# Side-chain edits in a nanobody against the bacterial enamine deaminase RidA

Target, RidA: MTPGVFSQSVRVGDWLFIAGQDSIGLDQQTIGAGDLVMQTNVSMMHIKDIVEAAGGTLDDVVKTTVYLLEGQDRSLFASTYQRFFKTQKRSQWMPAGLTLGVEDLAPDCLVEIDAVAYLRSRR

Starting nanobody, numbered sequentially along the chain: QVQLQESGGGLVQAGGSLRLSCAVSGSIFSSLFMGWYRQAPGKQREFVASILPDGDILYRDSVKGRFTISRDNAKNTVYLQMNSLKPEDTAVYYCNAISRLRGRRGDIEAYWGQGTQVTVSS

Predicted complex (target, then binder):
């Protein structure tokens, strides 16, 4: 793998810092152009993959920052996003965070999400 | 490859009901993010409902309370029960799946069916 400009995540002790994730597929193409729900799902699937590769789960995510392209439906984003943290199988708090409206993101990108997880012993 | 086949569309009077089905092959069905989208003539495809592998469900606000998405893992099928149909629900309805290959980071793909027409007359 060729080193990039930044890591997808960096672990410092129990803390995992997750770089901004968007709806990029393997071929560097945006999955779900024009589709906020699909892009939110894919971005969250990437975060989930990264935290699980580090031995955690989405329950360990304590902070997110959401960058939402100007003009996108904030309510639809919020409904899609929150289900990754509020499932019927468990009660959990939402991560701390905020959603920012931004003027520009990568081509066809409607949403990008970074995250911080705290990885501690479980069970 | 994941293959999706919708069925159950048709013509119905306002206030009526239809049940759409989406048969899925070519992947582990229980691991898929499944959804329904629709496209009216001259408009962009829009989200209707989704169901996650663990059963969590999201609906577009305009269909909440009228439409019910469900999945039957034994039959590899996703359903959309549409009640209290309105003329504005008229569209081609598409089944959607989001999949990743087991053990592969970043290998996320979206798959679409061919669509089934739903027409709601006033």
């Amino acid at each position: 793998m060729t080193p990039g400009v930044f890591s997808q995540s960096v672990r410092v002790g129990d803390w995992l810092f997750i770089a901004g994730q968007d709806s990029i597929g393997l071929d560097q193409q945006t999955i779900g152009a024009g589709d906020l729900v699909m892009q939110t799902n894919v971005s969250m699937m990437h975060i989930k993959d990264i935290v699980e590769a580090a031995g955690g789960t989405l329950d360990d995510v304590v902070k997110t920052t959401v960058y939402l392209l100007e003009g996108q439906d904030r309510s639809l984003f919020a409904s899609t996003y929150q289900r990754f943290f509020k499932t019927q199988k468990r009660s959990q708090w939402m991560p701390a965070g905020l959603t920012l409206g931004v003027e520009d993101l990568a081509p066809d990108c409607l949403v990008e999400i970074d995250a911080v997880a705290y990885l501690r012993s479980r069970r | 490859q994941v293959q999706l086949q919708e069925s159950g569309g048709g013509l119905v009077q306002a206030g009526g009901s239809l049940r759409l089905s989406c048969a899925v092959s070519g992947s582990i069905f229980s691991s898929l993010f499944m959804g329904w989208y629709r496209q009216a003539p001259g408009k962009q495809r829009e989200f209707v409902a989704s169901i996650l592998p663990d059963g969590d469900i999201l609906y577009r606000d305009s269909v909440k309370g009228r439409f019910t998405i469900s999945r039957d893992n034994a039959k590899n099928t996703v359903y959309l029960q549409m009640n209290s149909l309105k003329p504005e629900d008229t569209a081609v309805y598409y089944c959607n799946a989001i999949s990743r290959l087991r053990g592969r980071r970043g290998d996320i793909e979206a798959y679409w069916g061919q669509g089934t027409q739903v027409t709601v007359s006033s």

All structures and changes in binding described here were predicted by computation, and none was measured.

## 1. Asp107Gln

The first mutant, Asp107Gln in CDR3, was expected to leave affinity essentially unchanged. Both side chains rested against the target's Leu26, a contact that apparently did not need the negative charge. Elsewhere, the nanobody's Arg100 gained a salt bridge to RidA's Glu52, and the backbone of its Ile57 replaced Ser50 as hydrogen-bond partner to RidA's Arg83. The starting design remained the incumbent.

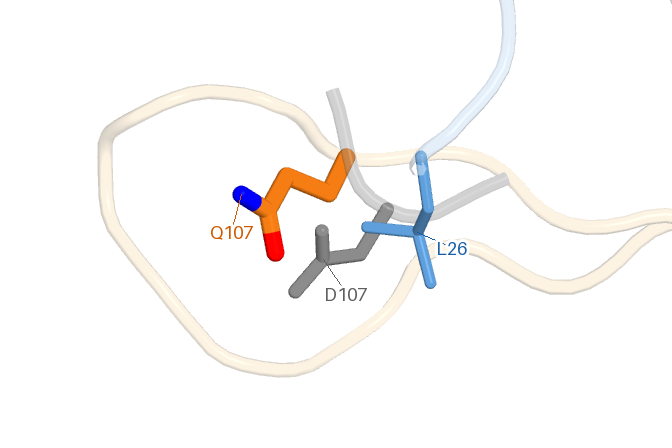
Asp107Gln beside target Leu26, with the old side chain in gray, the new one in orange and the target in blue. Dashes in these pictures mark polar contacts in a single prediction; only those that persist from model to model count as bonds in the text.

## 2. Phe33Lys

Phe33Lys, in CDR1, was expected to reduce affinity and was discarded. The phenylalanine had lain against the target's Asn41, Met45 and Phe84. Burying a charge on this largely nonpolar patch would probably be costly, but the mutant could not be placed reliably on RidA, so its contacts were unknown.

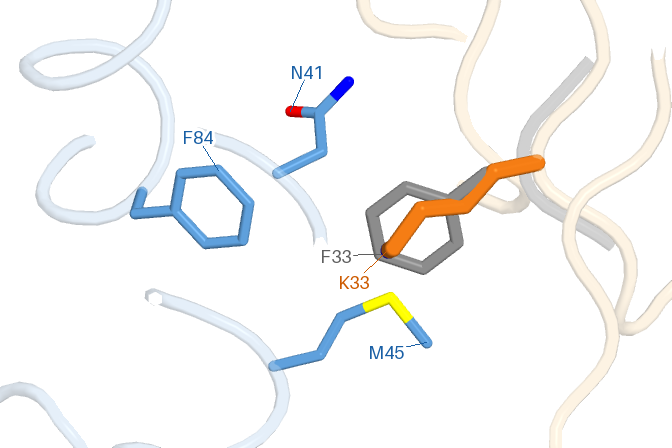
Phe33Lys with target Asn41, Met45 and Phe84.

## 3. Asp56Gly

A large gain in affinity was expected from Asp56Gly in CDR2. The aspartate had only grazed the target's Arg83 and Lys86, whereas the glycine backbone formed a hydrogen bond with Arg83. The nanobody's Leu52 also reached RidA's Phe84, and its Leu58 reached Val37. Removing a carboxylate that made no salt bridge may have let the loop settle more closely. This mutant became the incumbent.

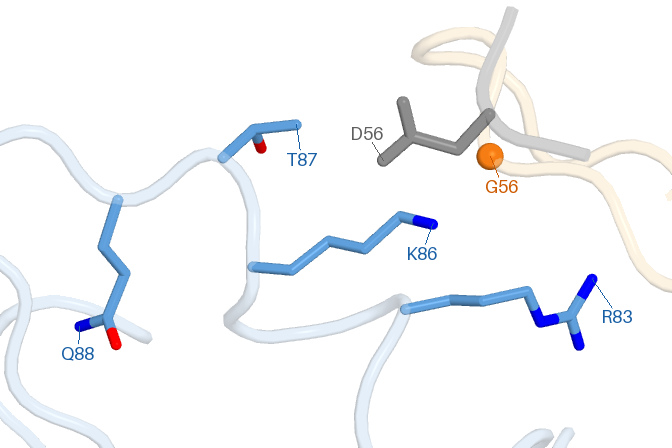
Asp56Gly with target Arg83, Lys86, Thr87 and Gln88.

## 4. Leu58Thr

Affinity was expected to fall with Leu58Thr, also in CDR2. Leucine had spanned the target's Val37, Ser79, Thr80 and Arg83, but threonine touched only Thr80. The hydrogen bond to Arg83 again shifted from the nanobody's Ser50 to its Ile57 backbone. The shorter, more polar side chain probably left this surface poorly covered, and leucine was retained.

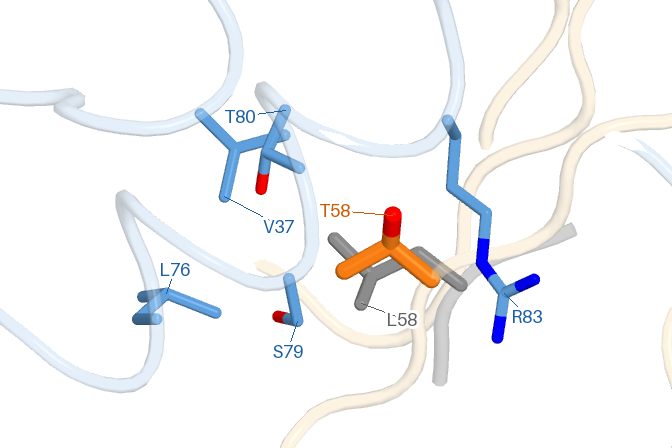
Leu58Thr with target Val37, Leu76, Ser79, Thr80 and Arg83.

## 5. Ile98Met

The CDR3 edit Ile98Met was expected to reduce affinity sharply and was rejected. Isoleucine had contacted the target's Val42, and methionine extended to Met38 and Asn41 as well. The wider contact did not explain the loss, although a flexible chain may have fitted against this helix less well than a compact, branched one.

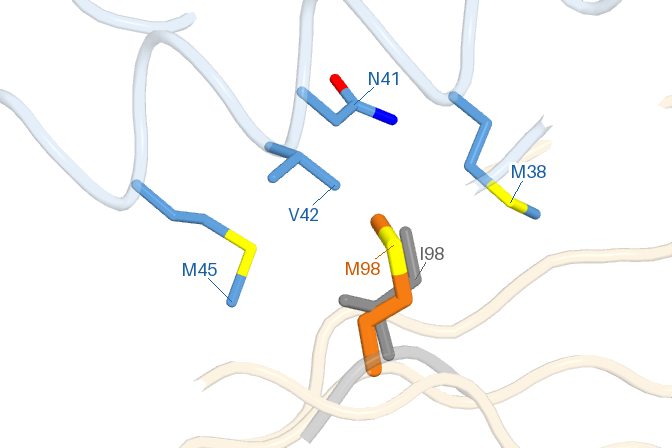
Ile98Met with target Met38, Asn41, Val42 and Met45.

## 6. Ile108Arg

For Ile108Arg in CDR3, the expectation was lower affinity. Isoleucine had nestled among the target's Ile31, Val42, Met45 and His46, while its backbone hydrogen-bonded to that of Leu26. Arginine kept Met45 and His46 and formed a salt bridge with Asp49, but lost the rest. Neither that ion pair nor a new contact between the nanobody's Arg105 and RidA's Ala53 seemed to repay the lost packing and backbone bond. The incumbent stood.

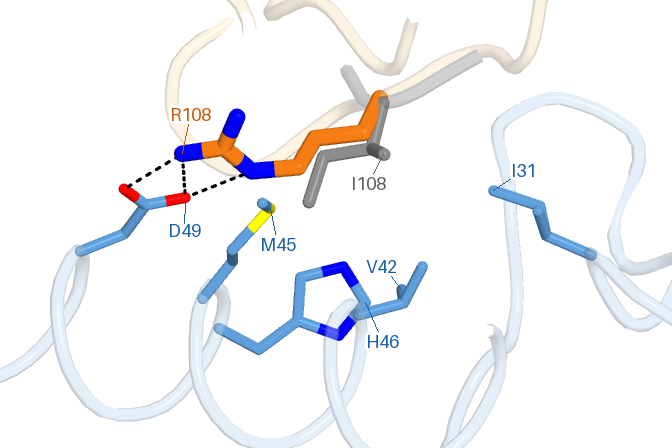
Ile108Arg with target Ile31, Val42, Met45, His46 and Asp49.

## 7. Ile108His

Ile108His was expected to reduce affinity greatly. Histidine touched the target's Met45 and His46 and hydrogen-bonded to the latter, but, like arginine, gave up Ile31, Val42 and the backbone bond to Leu26. The nanobody's Ser50 gained a backbone hydrogen bond with RidA's Arg83. Together, the position 108 mutants suggested that polar interactions were a poor substitute for aliphatic packing here, and isoleucine stayed.

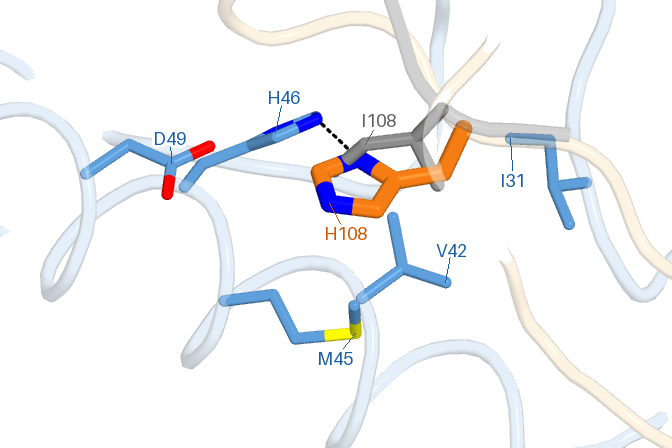
Ile108His with target Ile31, Val42, Met45, His46 and Asp49.

## 8. Ala110Ile

Enlarging a CDR3 residue through Ala110Ile was expected to reduce affinity. Isoleucine pressed against the target's Ile31 and Met38, which alanine had scarcely reached. However, the nanobody's Ile98 lost RidA's Val42, its Ile108 lost the backbone bond to Leu26, and its Arg100 came near the similarly charged Lys48. The extra bulk may have displaced the loop, and the edit was dropped.

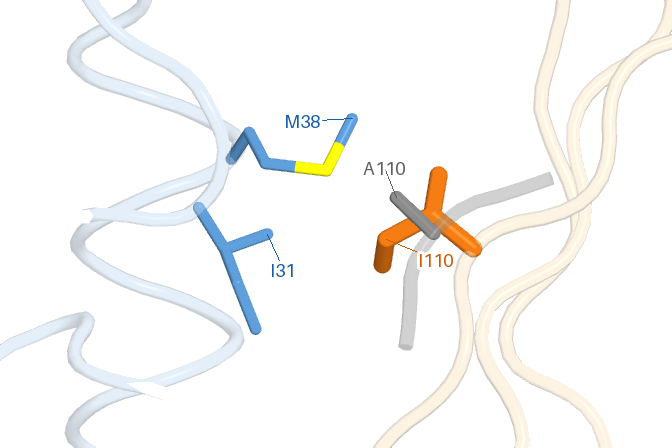
Ala110Ile with target Ile31 and Met38.

## 9. Leu58Phe

A steep drop in affinity was expected for Leu58Phe in CDR2. No dependable bound structure emerged to compare with leucine's contacts on the target's Val37, Ser79, Thr80 and Arg83. The rigid ring may have been too bulky for a site that threonine had seemed to underfill. The incumbent was kept.

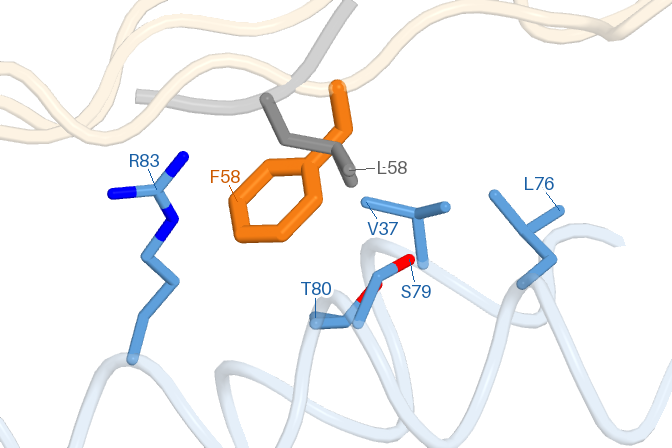
Leu58Phe with target Val37, Leu76, Ser79, Thr80 and Arg83.

## 10. Asn96Met

Asn96Met, at the base of CDR3, was expected to reduce affinity substantially and was not adopted. Asparagine had lain at the edge of contact with the target's Met38, and methionine packed directly against it. That seemingly favorable change did not account for the outcome, though crowding at the foot of the loop was one possibility.

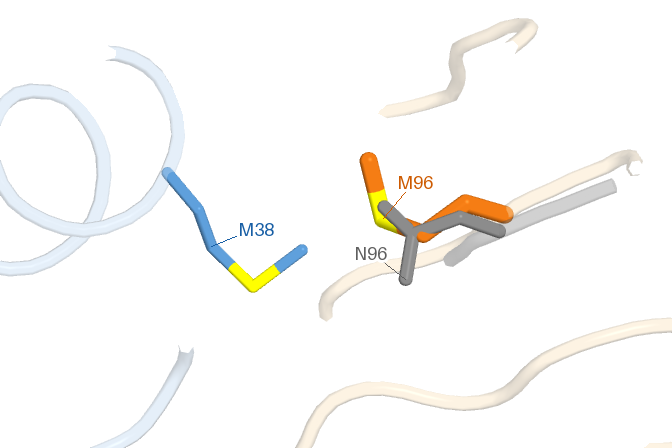
Asn96Met with target Met38.

## 11. Phe33Ile

The CDR1 edit Phe33Ile was expected to enhance affinity markedly. Isoleucine met the target's Asn41, Met45 and Phe84, just as phenylalanine had, so the identity of the contacts did not explain the gain. Taken with the lysine mutant, the result suggested that this patch suited a hydrophobic side chain, and a compact one better than a ring. The new incumbent carried both Asp56Gly and Phe33Ile.

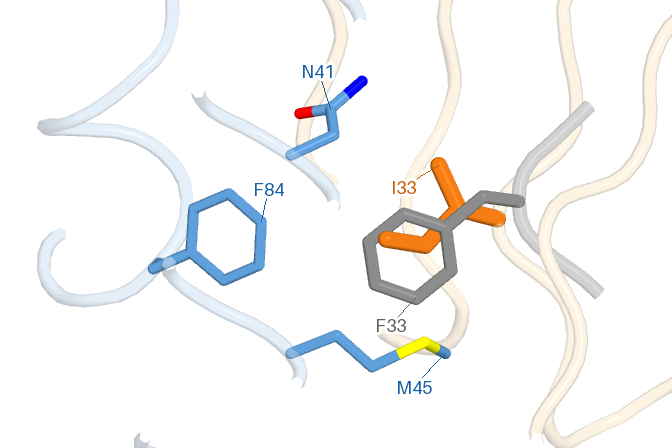
Phe33Ile with target Asn41, Met45 and Phe84.

## 12. Leu58Tyr

With Leu58Tyr in CDR2, affinity was expected to be much lower. Tyrosine kept the target's Ser79 and Arg83 and reached Leu76, but lost Val37 and Thr80. A backbone hydrogen bond also appeared between the nanobody's Ser50 and RidA's Arg83. As both aromatic residues and threonine had fared worse, the site appeared to select for leucine's size and shape. Leucine remained.

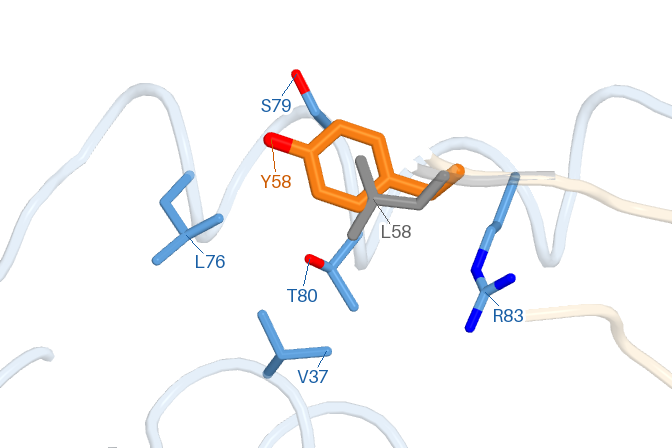
Leu58Tyr with target Val37, Leu76, Ser79, Thr80 and Arg83.

## 13. Ala110Met

Ala110Met in CDR3 was expected to reduce affinity relative to the incumbent. Methionine turned alanine's marginal contacts with the target's Ile31 and Met38 into direct packing, this time with no losses elsewhere. The loop disturbance seen with isoleucine therefore could not explain both results. Space at this position may simply have been limited, and alanine was preserved.

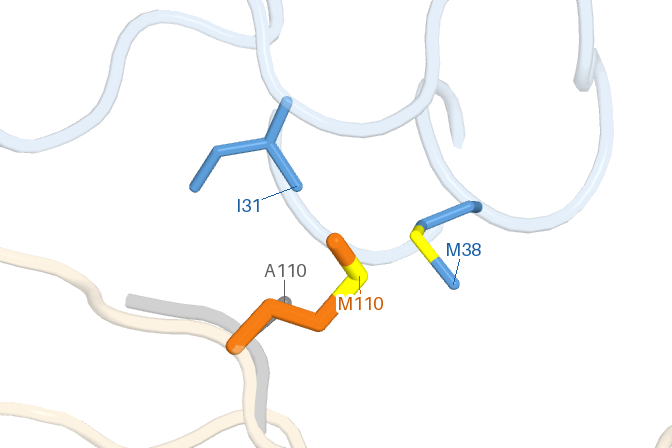
Ala110Met with target Ile31 and Met38.

## 14. Leu52Ser

The CDR2 edit Leu52Ser was expected to reduce affinity considerably. Leucine had touched the target's Arg83 and Phe84, whereas serine reached only Arg83. The nanobody gained a backbone hydrogen bond between its Ser50 and RidA's Arg83, and its Ala110 moved onto RidA's Met38. These apparently could not offset the loss of nonpolar cover on Phe84, and the mutant was set aside.

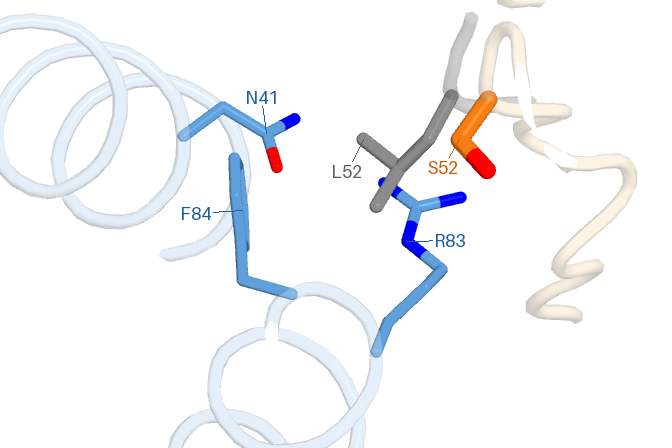
Leu52Ser with target Asn41, Arg83 and Phe84.

## 15. Ser50Tyr

Much weaker binding was expected from Ser50Tyr in CDR2. Serine had hydrogen-bonded to the target's Asn41 and Arg83. Tyrosine instead packed against Val37, Asn41 and Thr80 and bonded to the Thr80 backbone. The nanobody's Gly56 and Leu58 both lost their hold on RidA's Arg83, although its Ile57 backbone gained a bond there. The ring probably disrupted the arrangement of CDR2 around that arginine, and serine was kept.

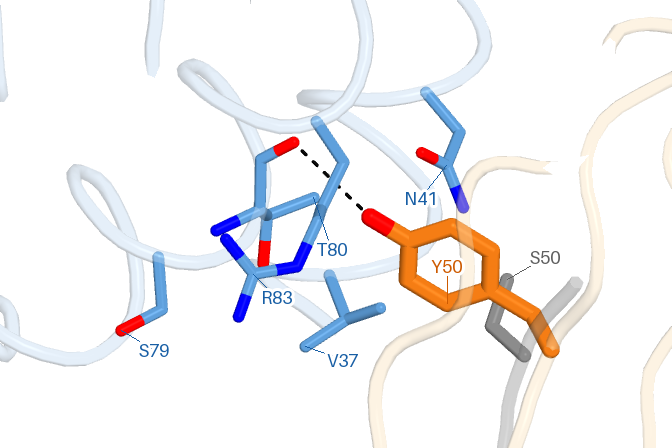
Ser50Tyr with target Val37, Asn41, Ser79, Thr80 and Arg83.

## 16. Arg105Ile

No appreciable change in affinity was expected for Arg105Ile in CDR3. Either side chain rested on the target's Ala53, suggesting that the charge mattered little there. The nanobody's Ile108 lost contact with RidA's Val42 at no evident net cost, and the incumbent was unchanged.

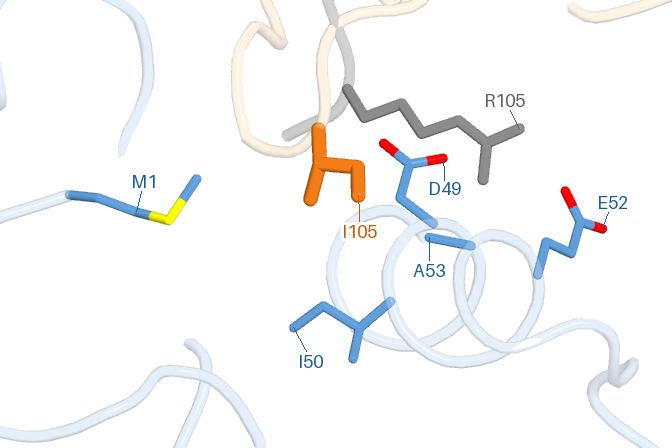
Arg105Ile with target Asp49, Glu52 and Ala53 among the surrounding residues.

## 17. Gly56Lys

Gly56Lys in CDR2 was expected to leave affinity about level with the incumbent's. Glycine had bonded to the target's Arg83 through its own backbone, whereas lysine packed against Arg83 and bonded to the arginine's backbone. The nanobody's Ile108 again lost RidA's Val42. Because a long side chain was tolerated, the earlier gain probably owed more to removing aspartate than to glycine's size or flexibility. Glycine was retained.

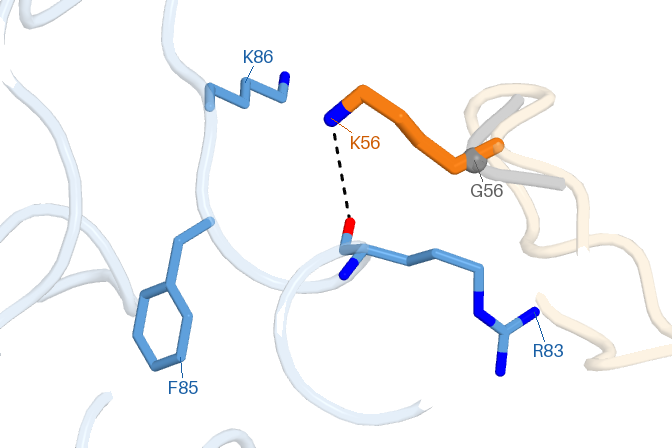
Gly56Lys with target Arg83, Phe85 and Lys86.

## The final design

The best design combined Phe33Ile and Asp56Gly. Its interface was modelled with confidence, and it was expected to have much higher affinity than the starting nanobody.

Final sequence: QVQLQESGGGLVQAGGSLRLSCAVSGSIFSSLIMGWYRQAPGKQREFVASILPDGGILYRDSVKGRFTISRDNAKNTVYLQMNSLKPEDTAVYYCNAISRLRGRRGDIEAYWGQGTQVTVSS

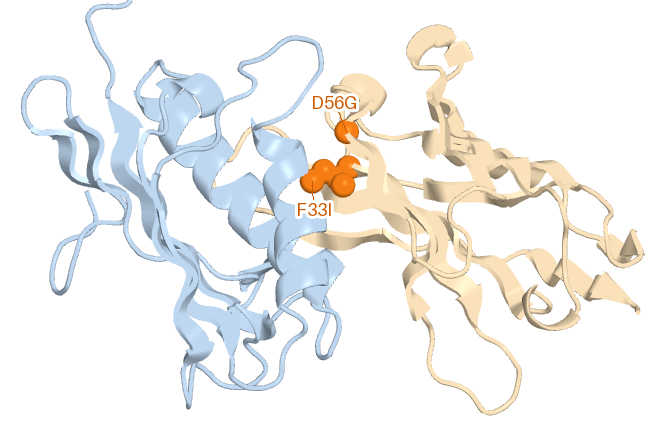
The final complex, with RidA in pale blue, the nanobody in pale orange and the side chains that differ from the start as orange spheres.

## What the predictions favored against RidA

The predictions favored medium-sized aliphatic side chains on RidA's helical surface. These were Ile33 against the target's Asn41, Met45 and Phe84; Leu52 against its Arg83 and Phe84; Leu58 against its Val37, Ser79, Thr80 and Arg83; and Ile98 and Ile108 against its Val42 and Met45, with Ile108 also touching His46.

Around the target's Arg83, they favored a small hydrogen-bonding serine at nanobody position 50, and glycine or lysine over aspartate at 56. The nanobody's Tyr37, Phe47 and Trp112 covered the target's Asp35, Val37 and Met38, and its Arg100 paired with RidA's Asp49 and Glu52, but none of these was varied. Nanobody positions 105 and 107 each tolerated loss of their charge.

The changes to avoid in the nanobody were polar or charged replacements at 33, 52, 58 and 108, aromatic rings at 50 and 58, methionine at 96 and 98, and added bulk at 110. Extra contacts alone were a poor guide, since several mutants touched more of RidA yet were expected to bind it less tightly.